Matching two strand edges and a helix on a caspase family protein from Klebsiella

The chemical problem here is a mixed surface. The target, a caspase family protein from Klebsiella, offers exposed strand backbone that wants hydrogen-bonding partners. Beside it is a helix whose greasy face (Ile29, Leu32, Leu36) sits close to acidic Asp25 and Asp28. Charged residues such as Glu1, Arg3, Asp66 and Arg82 are dotted around the edges. A binder has to satisfy the backbone, cover the grease and avoid clashing charges all at once.

Target sequence: EKRVALVIGNANYASTPALANPRNDAEDIAALLRELGFEVLLELDIDKRGMDLAFARFARAAQDADAALFYYAGHGIQREGRNFLMPV

Starting binder, 93 residues: DENLIEFSFEPEEEGELKVPEVEIPVSELSAEEFLELQKEIIKEVVSELDETSDDGTAYLKKFKPSSGYIVILWAYKFKGKNRKKPGYLYFYN

Computed backbone of the complex, before any changes:
């Protein structure tokens, strides 16, 4: 059985207040997921290009996986039921 | 805004179990308590994935801590024959 995860922790934003917890939380969550048998792609403080690339890698890895998990901590916006993530 | 990434979950596999989006209010938890809650929920979700190995299952949890950021946890178990269909997260820009 193959399990893949993408873990993103974005905290150090240039144009908005920096967040204290998302990097540390993401690191701890990645460690837990590895203990649970997941192959983890961990990304910290990545910009939009980095997030686009990470999602593409995750989608490719998930094609032959039995389970996929996505974790994100960072700024986000919800408008009219639509969810938006804020890259660094 | 150009520096935003929309995400959505659209299950495309037939017979796929839909799990409602759950917003968990965590504003009264300390940072340490919130991290431990996240770990416990992840363990629970992973255990449920193990128990439902024959069915496609999607989980979506959204946390709103008092510090003004969000945490999203999404997980999905793939049903055998249709593994190559994108039955989980979509990212738009």
């Amino acid at each position: 059985e193959k399990r893949v995860a993408l873990v993103i922790g974005n905290a150090n934003y240039a144009s908005t207040p920096a967040l204290a917890n998302p990097r540390n939380d993401a690191e701890d969550i990645a460690a837990l997921l590895r203990e649970l048998g997941f192959e983890v792609l961990l990304e910290l403080d990545i910009d939009k290009r980095g997030m686009d690339l990470a999602f593409a890698r995750f989608a490719r890895a998930a094609q032959d996986a039995d389970a996929a998990l996505f974790y994100y901590a960072g700024h986000g916006i919800q408008r009219e039921g639509r969810n938006f993530l804020m890259p660094v | 805004d150009e520096n935003l990434i929309e995400f959505s979950f659209e299950p495309e596999e037939e017979g796929e179990l839909k799990v409602p989006e759950v917003e968990i209010p965590v504003s009264e938890l300390s940072a340490e308590e919130f991290l431990e809650l996240q770990k416990e929920i992840i363990k629970e979700v992973v255990s449920e994935l193990d128990e439902t190995s024959d069915d496609g299952t999607a989980y979506l949890k959204k946390f709103k801590p008092s510090s003004g950021y969000i945490v999203i946890l999404w997980a999905y178990k793939f049903k055998g024959k249709n593994r190559k269909k994108p039955g989980y997260l979509y990212f738009y820009n």

The structures and the binding results discussed here all came out of computer models; nothing was measured at the bench.

The starting binder met the surface with three main elements. Strand 1 (Ile5 to Phe7) paired with target residues 83 to 85, strand 3 (Tyr69 to Lys77) ran along target residues 68 to 74, and helix 1 lay over the target's helix. Each mutant below was compared with the best design so far, called the baseline.

1. The first mutant put glutamate in place of Pro11, Lys43 and Lys85. Predicted affinity stayed about level, so the baseline was kept. Pro11 and Lys85 are loop residues with no steady target contact before or after. Lys43, on helix 1, lay against the target's Leu32, and Glu43 did the same. The likely reason for the flat result is that the long chain's carbon portion can touch a leucine whichever charge it carries at its end.

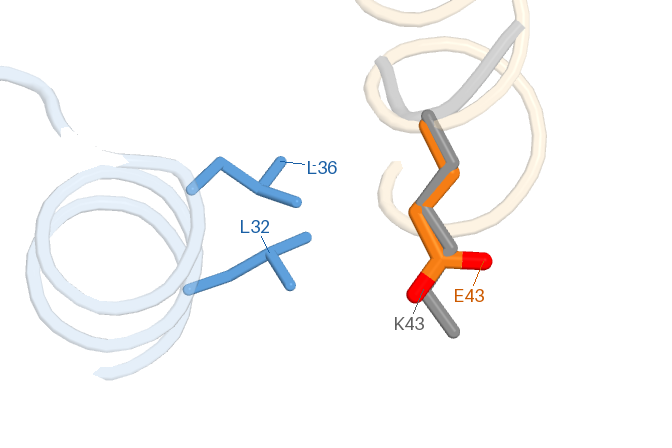
Glutamate in place of Lys43, with target residues Leu32 and Leu36; the old side chain is gray, the new one orange and the target blue. Here and below, any dashes link polar atoms that lie close in one sampled model; the text goes by what most predictions agree on, which may be fewer bonds.

2. This mutant combined phenylalanine in place of Asn3, leucine in place of Ile42 and tryptophan in place of Tyr69. It was predicted to bind about as tightly as the baseline, which did not change. In the N-terminal loop, Asn3 had hydrogen-bonded to the backbone of the target's Pro87; Phe3 made only faint contact there. On helix 1, Leu42 reached target residues Leu33 and Leu69 as well as Ile29 and Leu32. On strand 3, Trp69 still covered the target's Leu19, Asn21, Pro22 and Gly74 but lost the hydrogen bond to Asp25. Gains and losses may have offset each other.

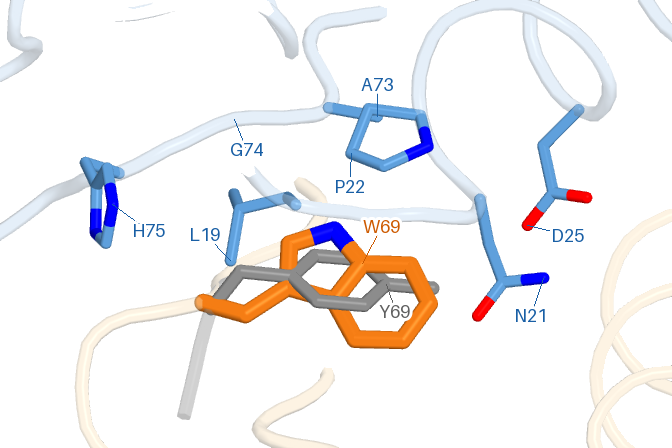
Tryptophan in place of Tyr69, with target residues Leu19, Asn21, Pro22, Asp25, Ala73, Gly74 and His75.

3. Next came aspartate in place of Glu21, leucine in place of Lys39 and leucine in place of Phe91. No real shift in binding was predicted, and none of the swaps was carried forward. Glu21, in a loop, had hardly met the target, and Asp21 made no steady contact. Leu39, on helix 1, touched the target's Ile29 as well as Leu32, as might be expected of a greasy side chain beside greasy neighbors. On strand 4, the smaller Leu91 kept the target's Phe55 but lost Phe70.

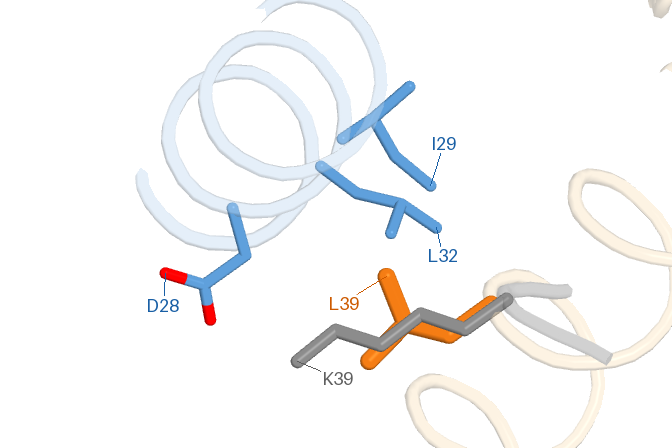
Leucine in place of Lys39, with target residues Asp28, Ile29 and Leu32.

4. Methionine replaced Phe7, valine replaced Gly68 and phenylalanine replaced Asn93. The mutant was predicted to bind much as the baseline did, and the baseline stood. Met7, on strand 1, kept its backbone pairing with the target's Asn83 but no longer touched Leu85. Val68, in the loop before strand 3, gained backbone hydrogen bonds to the target's His75 and Gly76. At the C-terminus, Phe93 settled against Lys48, Met51, Asp52 and Phe55 of the target, where Asn93 had made little contact. The added contacts did not translate into a predicted gain, and the model gives no clear reason.

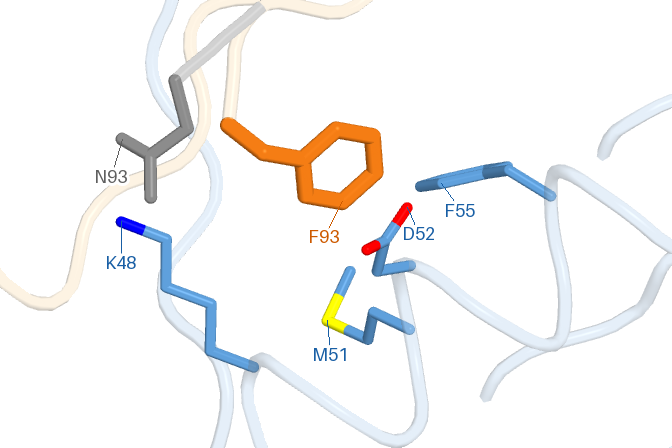
Phenylalanine in place of Asn93, with target residues Lys48, Met51, Asp52 and Phe55.

5. Here aspartate took the place of Leu35 and phenylalanine that of Ile72. Predicted affinity neither rose nor fell appreciably, leaving the baseline as it was. Leu35, on helix 1, had covered the target's Asp25, Asp28 and Ile29; Asp35 instead brought a negative charge near two others. On strand 3, Phe72 kept the backbone pairing with the target's Tyr72 and also reached Asn83 and Leu85. The larger aromatic may have made up for the poorly matched charge, but the pair was not separated.

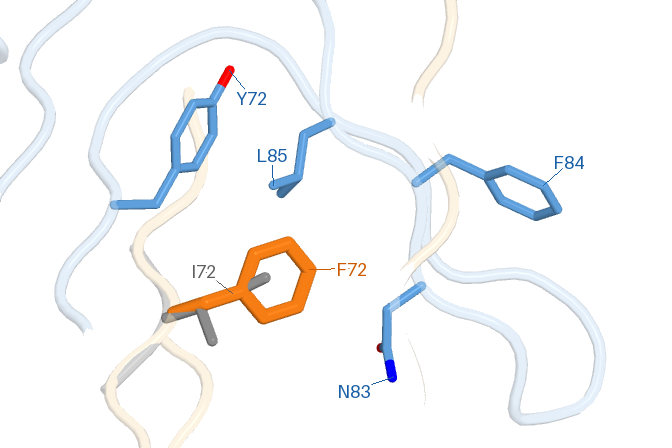
Phenylalanine in place of Ile72, with target residues Tyr72, Asn83, Phe84 and Leu85.

6. The swaps were leucine in place of Val46, arginine in place of Lys77 and asparagine in place of Arg83. Binding was predicted to hold steady, and the baseline carried on. Leu46, on helix 1, kept the target's Phe38 but lost Leu36. Arg77, at the end of strand 3, preserved the salt bridge to the target's Glu1, as its positive charge would allow, though it also came near Arg3. Asn83, in a loop, gave up Arg83's salt bridge with the target's Asp66, which suggests that this bridge counted for little in the prediction.

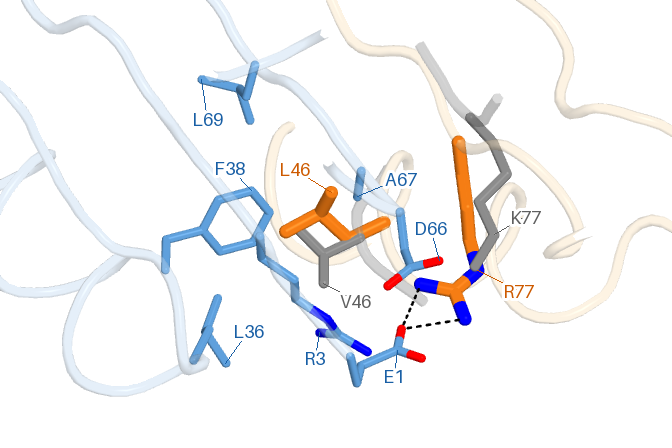
Leucine in place of Val46 and arginine in place of Lys77, with target residues Glu1, Arg3, Leu36, Phe38, Asp66, Ala67 and Leu69.

7. Aspartate in place of Glu6, phenylalanine in place of Leu49 and methionine in place of Lys84 were tried together. The prediction was again close to level, so the baseline went on unaltered. Asp6, on strand 1, kept both the salt bridge to the target's Arg82 and the contact with Phe84; the retained negative charge probably explains why the shorter chain was tolerated. Phe49, on helix 1, met the target's Phe38 and Ala67, and Met84, in a loop, met Ala62.

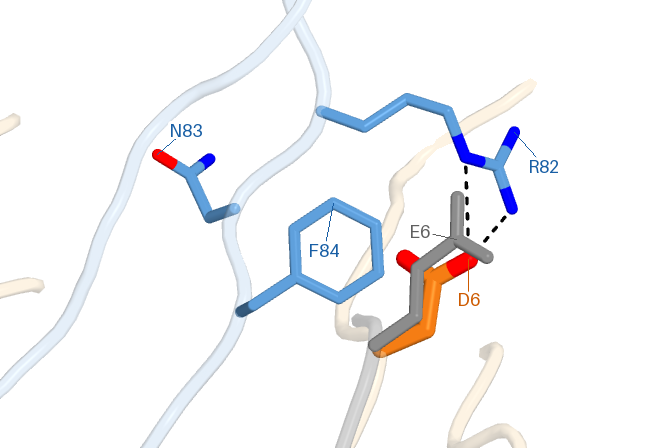
Aspartate in place of Glu6, with target residues Arg82, Asn83 and Phe84.

8. This mutant carried tyrosine in place of Gln38 and leucine in place of Lys43, both on helix 1. The pair was predicted to impair binding, and the baseline was retained. Gln38 had both touched the target's Tyr71 and hydrogen-bonded to it; Tyr38 kept the touch and lost the hydrogen bond. Leu43 moved its contact from the target's Leu32 to Leu36. The lost polar contact is a plausible cause, but the two swaps were made together and the blame cannot be assigned.

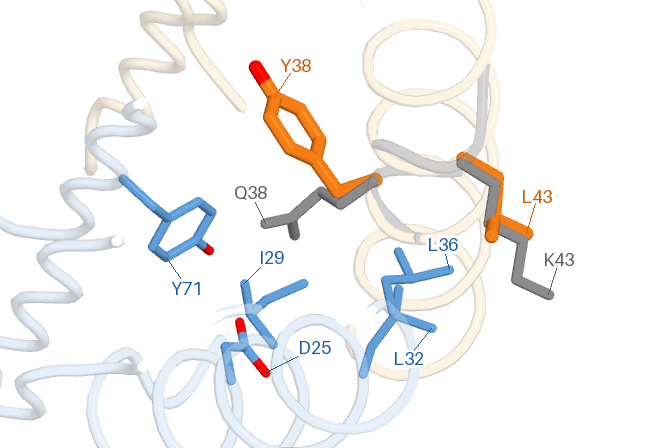
Tyrosine in place of Gln38 and leucine in place of Lys43, with target residues Asp25, Ile29, Leu32, Leu36 and Tyr71.

9. Methionine went in for Leu35 and leucine for Tyr69. The mutant was predicted to bind about equally well, and the baseline was not replaced. Met35, on helix 1, touched the same target residues as before: Asp25, Asp28 and Ile29. Leu69, on strand 3, kept only Gly74 of the target, losing Leu19, Asn21, Pro22 and the hydrogen bond to Asp25, as a smaller, nonpolar side chain might. It is not clear from the contacts why so large a loss cost so little.

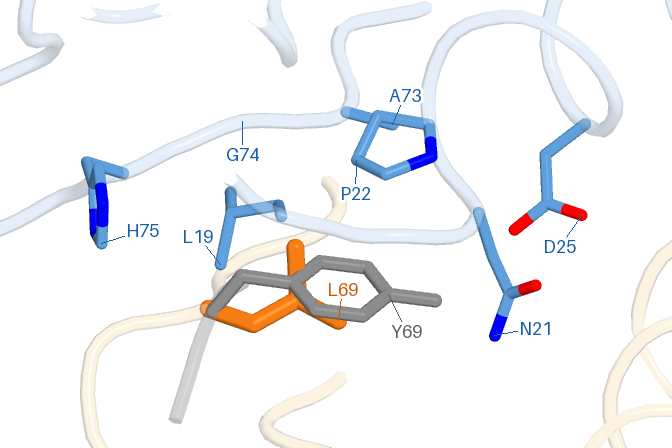
Leucine in place of Tyr69, with target residues Leu19, Asn21, Pro22, Asp25, Ala73, Gly74 and His75.

10. Methionine in place of Val46 was paired with isoleucine in place of Val71. Neither a gain nor a loss of note was predicted, and the baseline remained. Met46, on helix 1, held the target's Phe38 but not Leu36. Ile71, on strand 3, touched Tyr71 and Ala73 of the target just as Val71 had. These are exchanges of one greasy side chain for another, which probably accounts for the small effect.

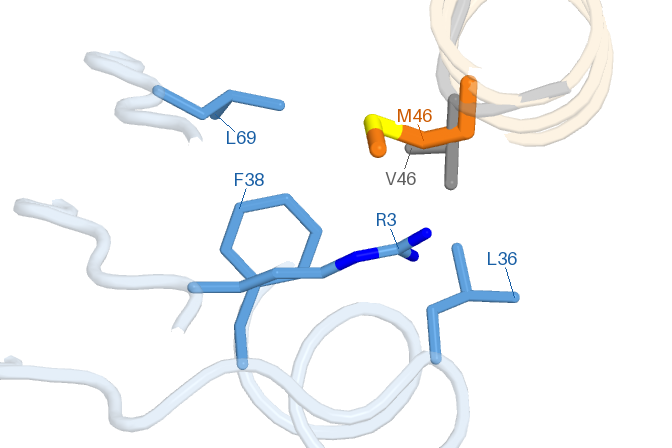
Methionine in place of Val46, with target residues Arg3, Leu36, Phe38 and Leu69.

11. Glutamate took over from Lys62 and threonine from Val71. Predicted binding was essentially unchanged, as was the baseline. Lys62, on strand 2, had hydrogen-bonded to the target's Asn83; Glu62 made no steady contact. Thr71, on strand 3, kept the target's Tyr71 but lost Ala73. Elsewhere, the binder's Lys39 formed a salt bridge with the target's Asp28, which may have offset the losses.

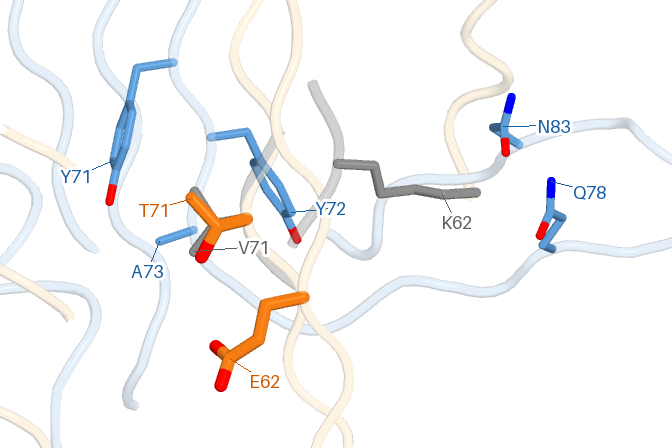
Threonine in place of Val71 and glutamate in place of Lys62, with target residues Tyr71, Tyr72, Ala73, Gln78 and Asn83.

12. Asparagine in place of Ala31 was joined by leucine in place of Lys39, both on helix 1. The outcome was a predicted tie, and the baseline stayed put. Asn31 gained a hydrogen bond to the target's Asn21, a natural match of polar side chains. Leu39 again touched the target's Ile29 and Leu32. Against that, the binder's Arg83 lost its salt bridge with the target's Asp66.

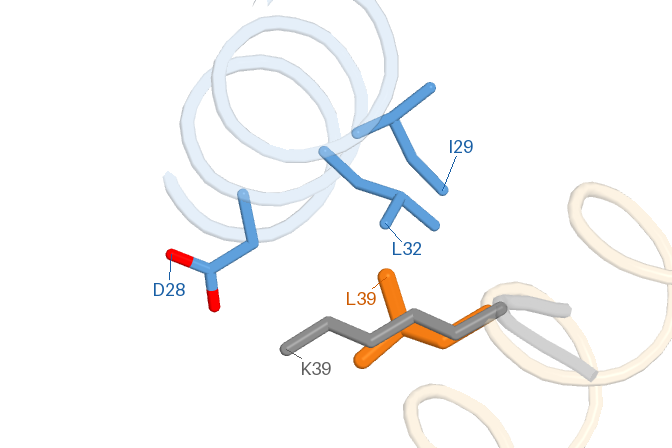
Leucine in place of Lys39, with target residues Asp28, Ile29 and Leu32.

13. Valine replaced Asp50 and alanine replaced Ile72. This too was predicted to bind about as well as the baseline, which was kept. Asp50, at the end of helix 1, had bridged to the target's Arg3 while sitting near the like-charged Glu1; uncharged Val50 lost the bridge and also the repulsion, a possible reason for the balance. Ala72, on strand 3, lost its side-chain contact with the target's Tyr72 but kept the backbone pairing.

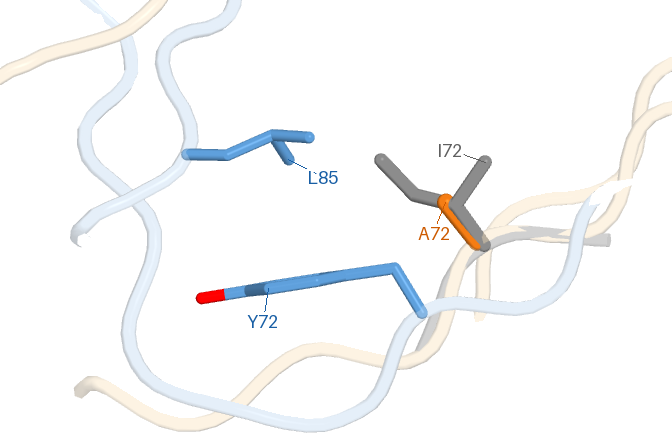
Alanine in place of Ile72, with target residues Tyr72 and Leu85.

14. Isoleucine in place of Tyr76 came with proline in place of Phe78. The mutant was predicted to bind more tightly, and both swaps passed into a new baseline. Ile76, on strand 3, kept the backbone pairing with the target's Ala68. Phe78, in the loop that follows, had touched Ala62, Asp66, Ala67 and Ala68 and paired with Asp66 through its backbone. Pro78 touched only Ala65 and Ala67, and lost that pairing. With fewer contacts at the swapped site, the gain is not explained by the contacts, nor can it be credited to either swap alone.

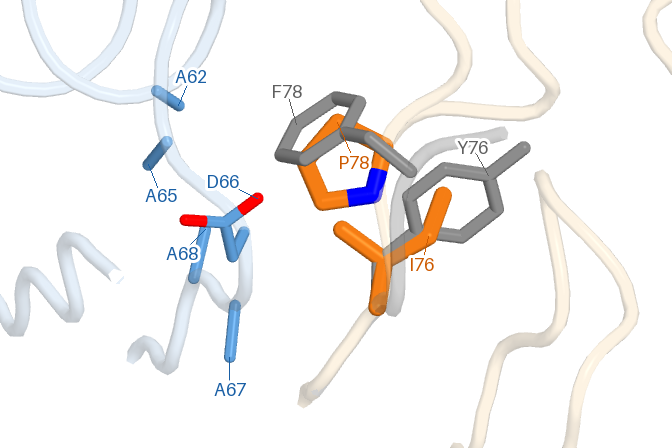
Proline in place of Phe78 and isoleucine in place of Tyr76, with target residues Ala62, Ala65, Asp66, Ala67 and Ala68.

15. On this new baseline, phenylalanine replaced Asn3 and methionine replaced Ile42. Predicted affinity was about the same, so the baseline still had Asn3 and Ile42. Phe3 gave up the hydrogen bond to the backbone of the target's Pro87 and lay against Lys48 instead. Met42, on helix 1, reached Leu33 and Leu69 as well as Ile29 and Leu32 of the target, perhaps because its chain is longer. Meanwhile the binder's Gln38 lost touch with the target's Tyr71.

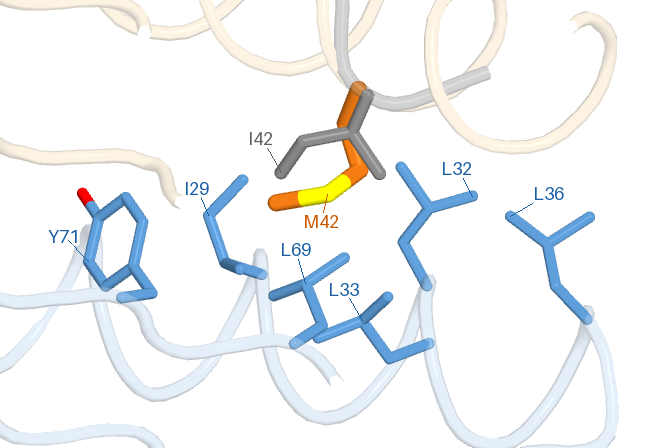
Methionine in place of Ile42, with target residues Ile29, Leu32, Leu33, Leu36, Leu69 and Tyr71.

16. Lysine in place of Glu48, phenylalanine in place of Leu60 and phenylalanine in place of Trp74 made up this mutant. The trio was predicted to improve binding, and all three swaps were adopted. Residue 48, on helix 1, had no steady target contact either way, and Phe60, on strand 2, only brushed the target's Asn83. On strand 3, Phe74 lost Trp74's side-chain contacts with the target's Phe58 and Phe70 but kept the backbone pairing with Phe70. The binder's Phe7 then touched Phe70, perhaps because the smaller ring left room. No single swap can claim the gain.

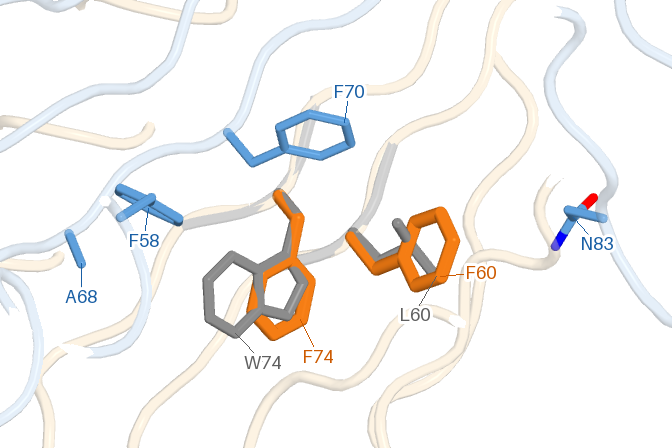
Phenylalanine in place of Trp74 and phenylalanine in place of Leu60, with target residues Phe58, Ala68, Phe70 and Asn83.

The last mutant was the best design overall by prediction. It differs from the start by Lys48, Phe60, Phe74, Ile76 and Pro78.

Final design: DENLIEFSFEPEEEGELKVPEVEIPVSELSAEEFLELQKEIIKEVVSKLDETSDDGTAYFKKFKPSSGYIVILFAIKPKGKNRKKPGYLYFYN

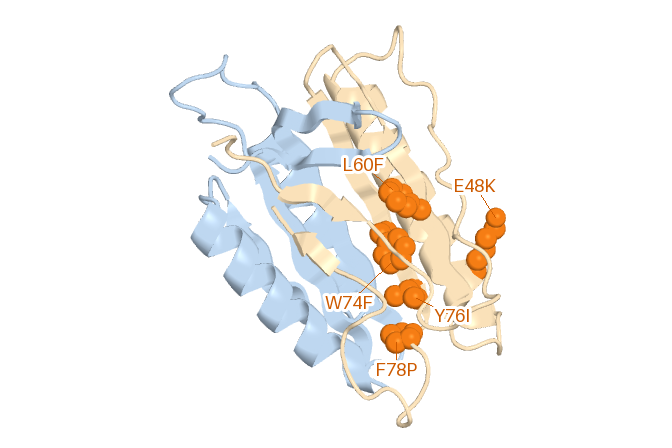
The whole final complex, with the target pale blue, the binder pale orange and the side chains that differ from the start shown as orange spheres.

What does this target want from a binder? The predictions favor two strands that pair with its backbone: binder residues 5 and 7 with target residues 85 and 83, and binder residues 70, 72, 74 and 76 with target residues 74, 72, 70 and 68. Where that pairing held, side chains could vary: position 72 took phenylalanine or alanine, and position 71 isoleucine or threonine, with little predicted change.

On helix 1, positions 39, 42 and 46 suit greasy side chains facing the target's Ile29, Leu32 and Phe38, though lysine served equally well at 39. Gln38 is worth keeping for its polar contact with the target's Tyr71; replacing it, together with Lys43, gave the one predicted loss. At position 6, an acid suits the target's Arg82.

Near the end of strand 3, the predictions favor phenylalanine at 74, isoleucine at 76 and proline at 78, but only as parts of combined swaps. Avoid assuming that more contact means tighter binding: bulkier side chains at 72 and 93 added contacts without a predicted gain. Be wary, too, of placing acids beside the target's Asp25 and Asp28, even though the one such swap, made alongside another, showed no predicted penalty.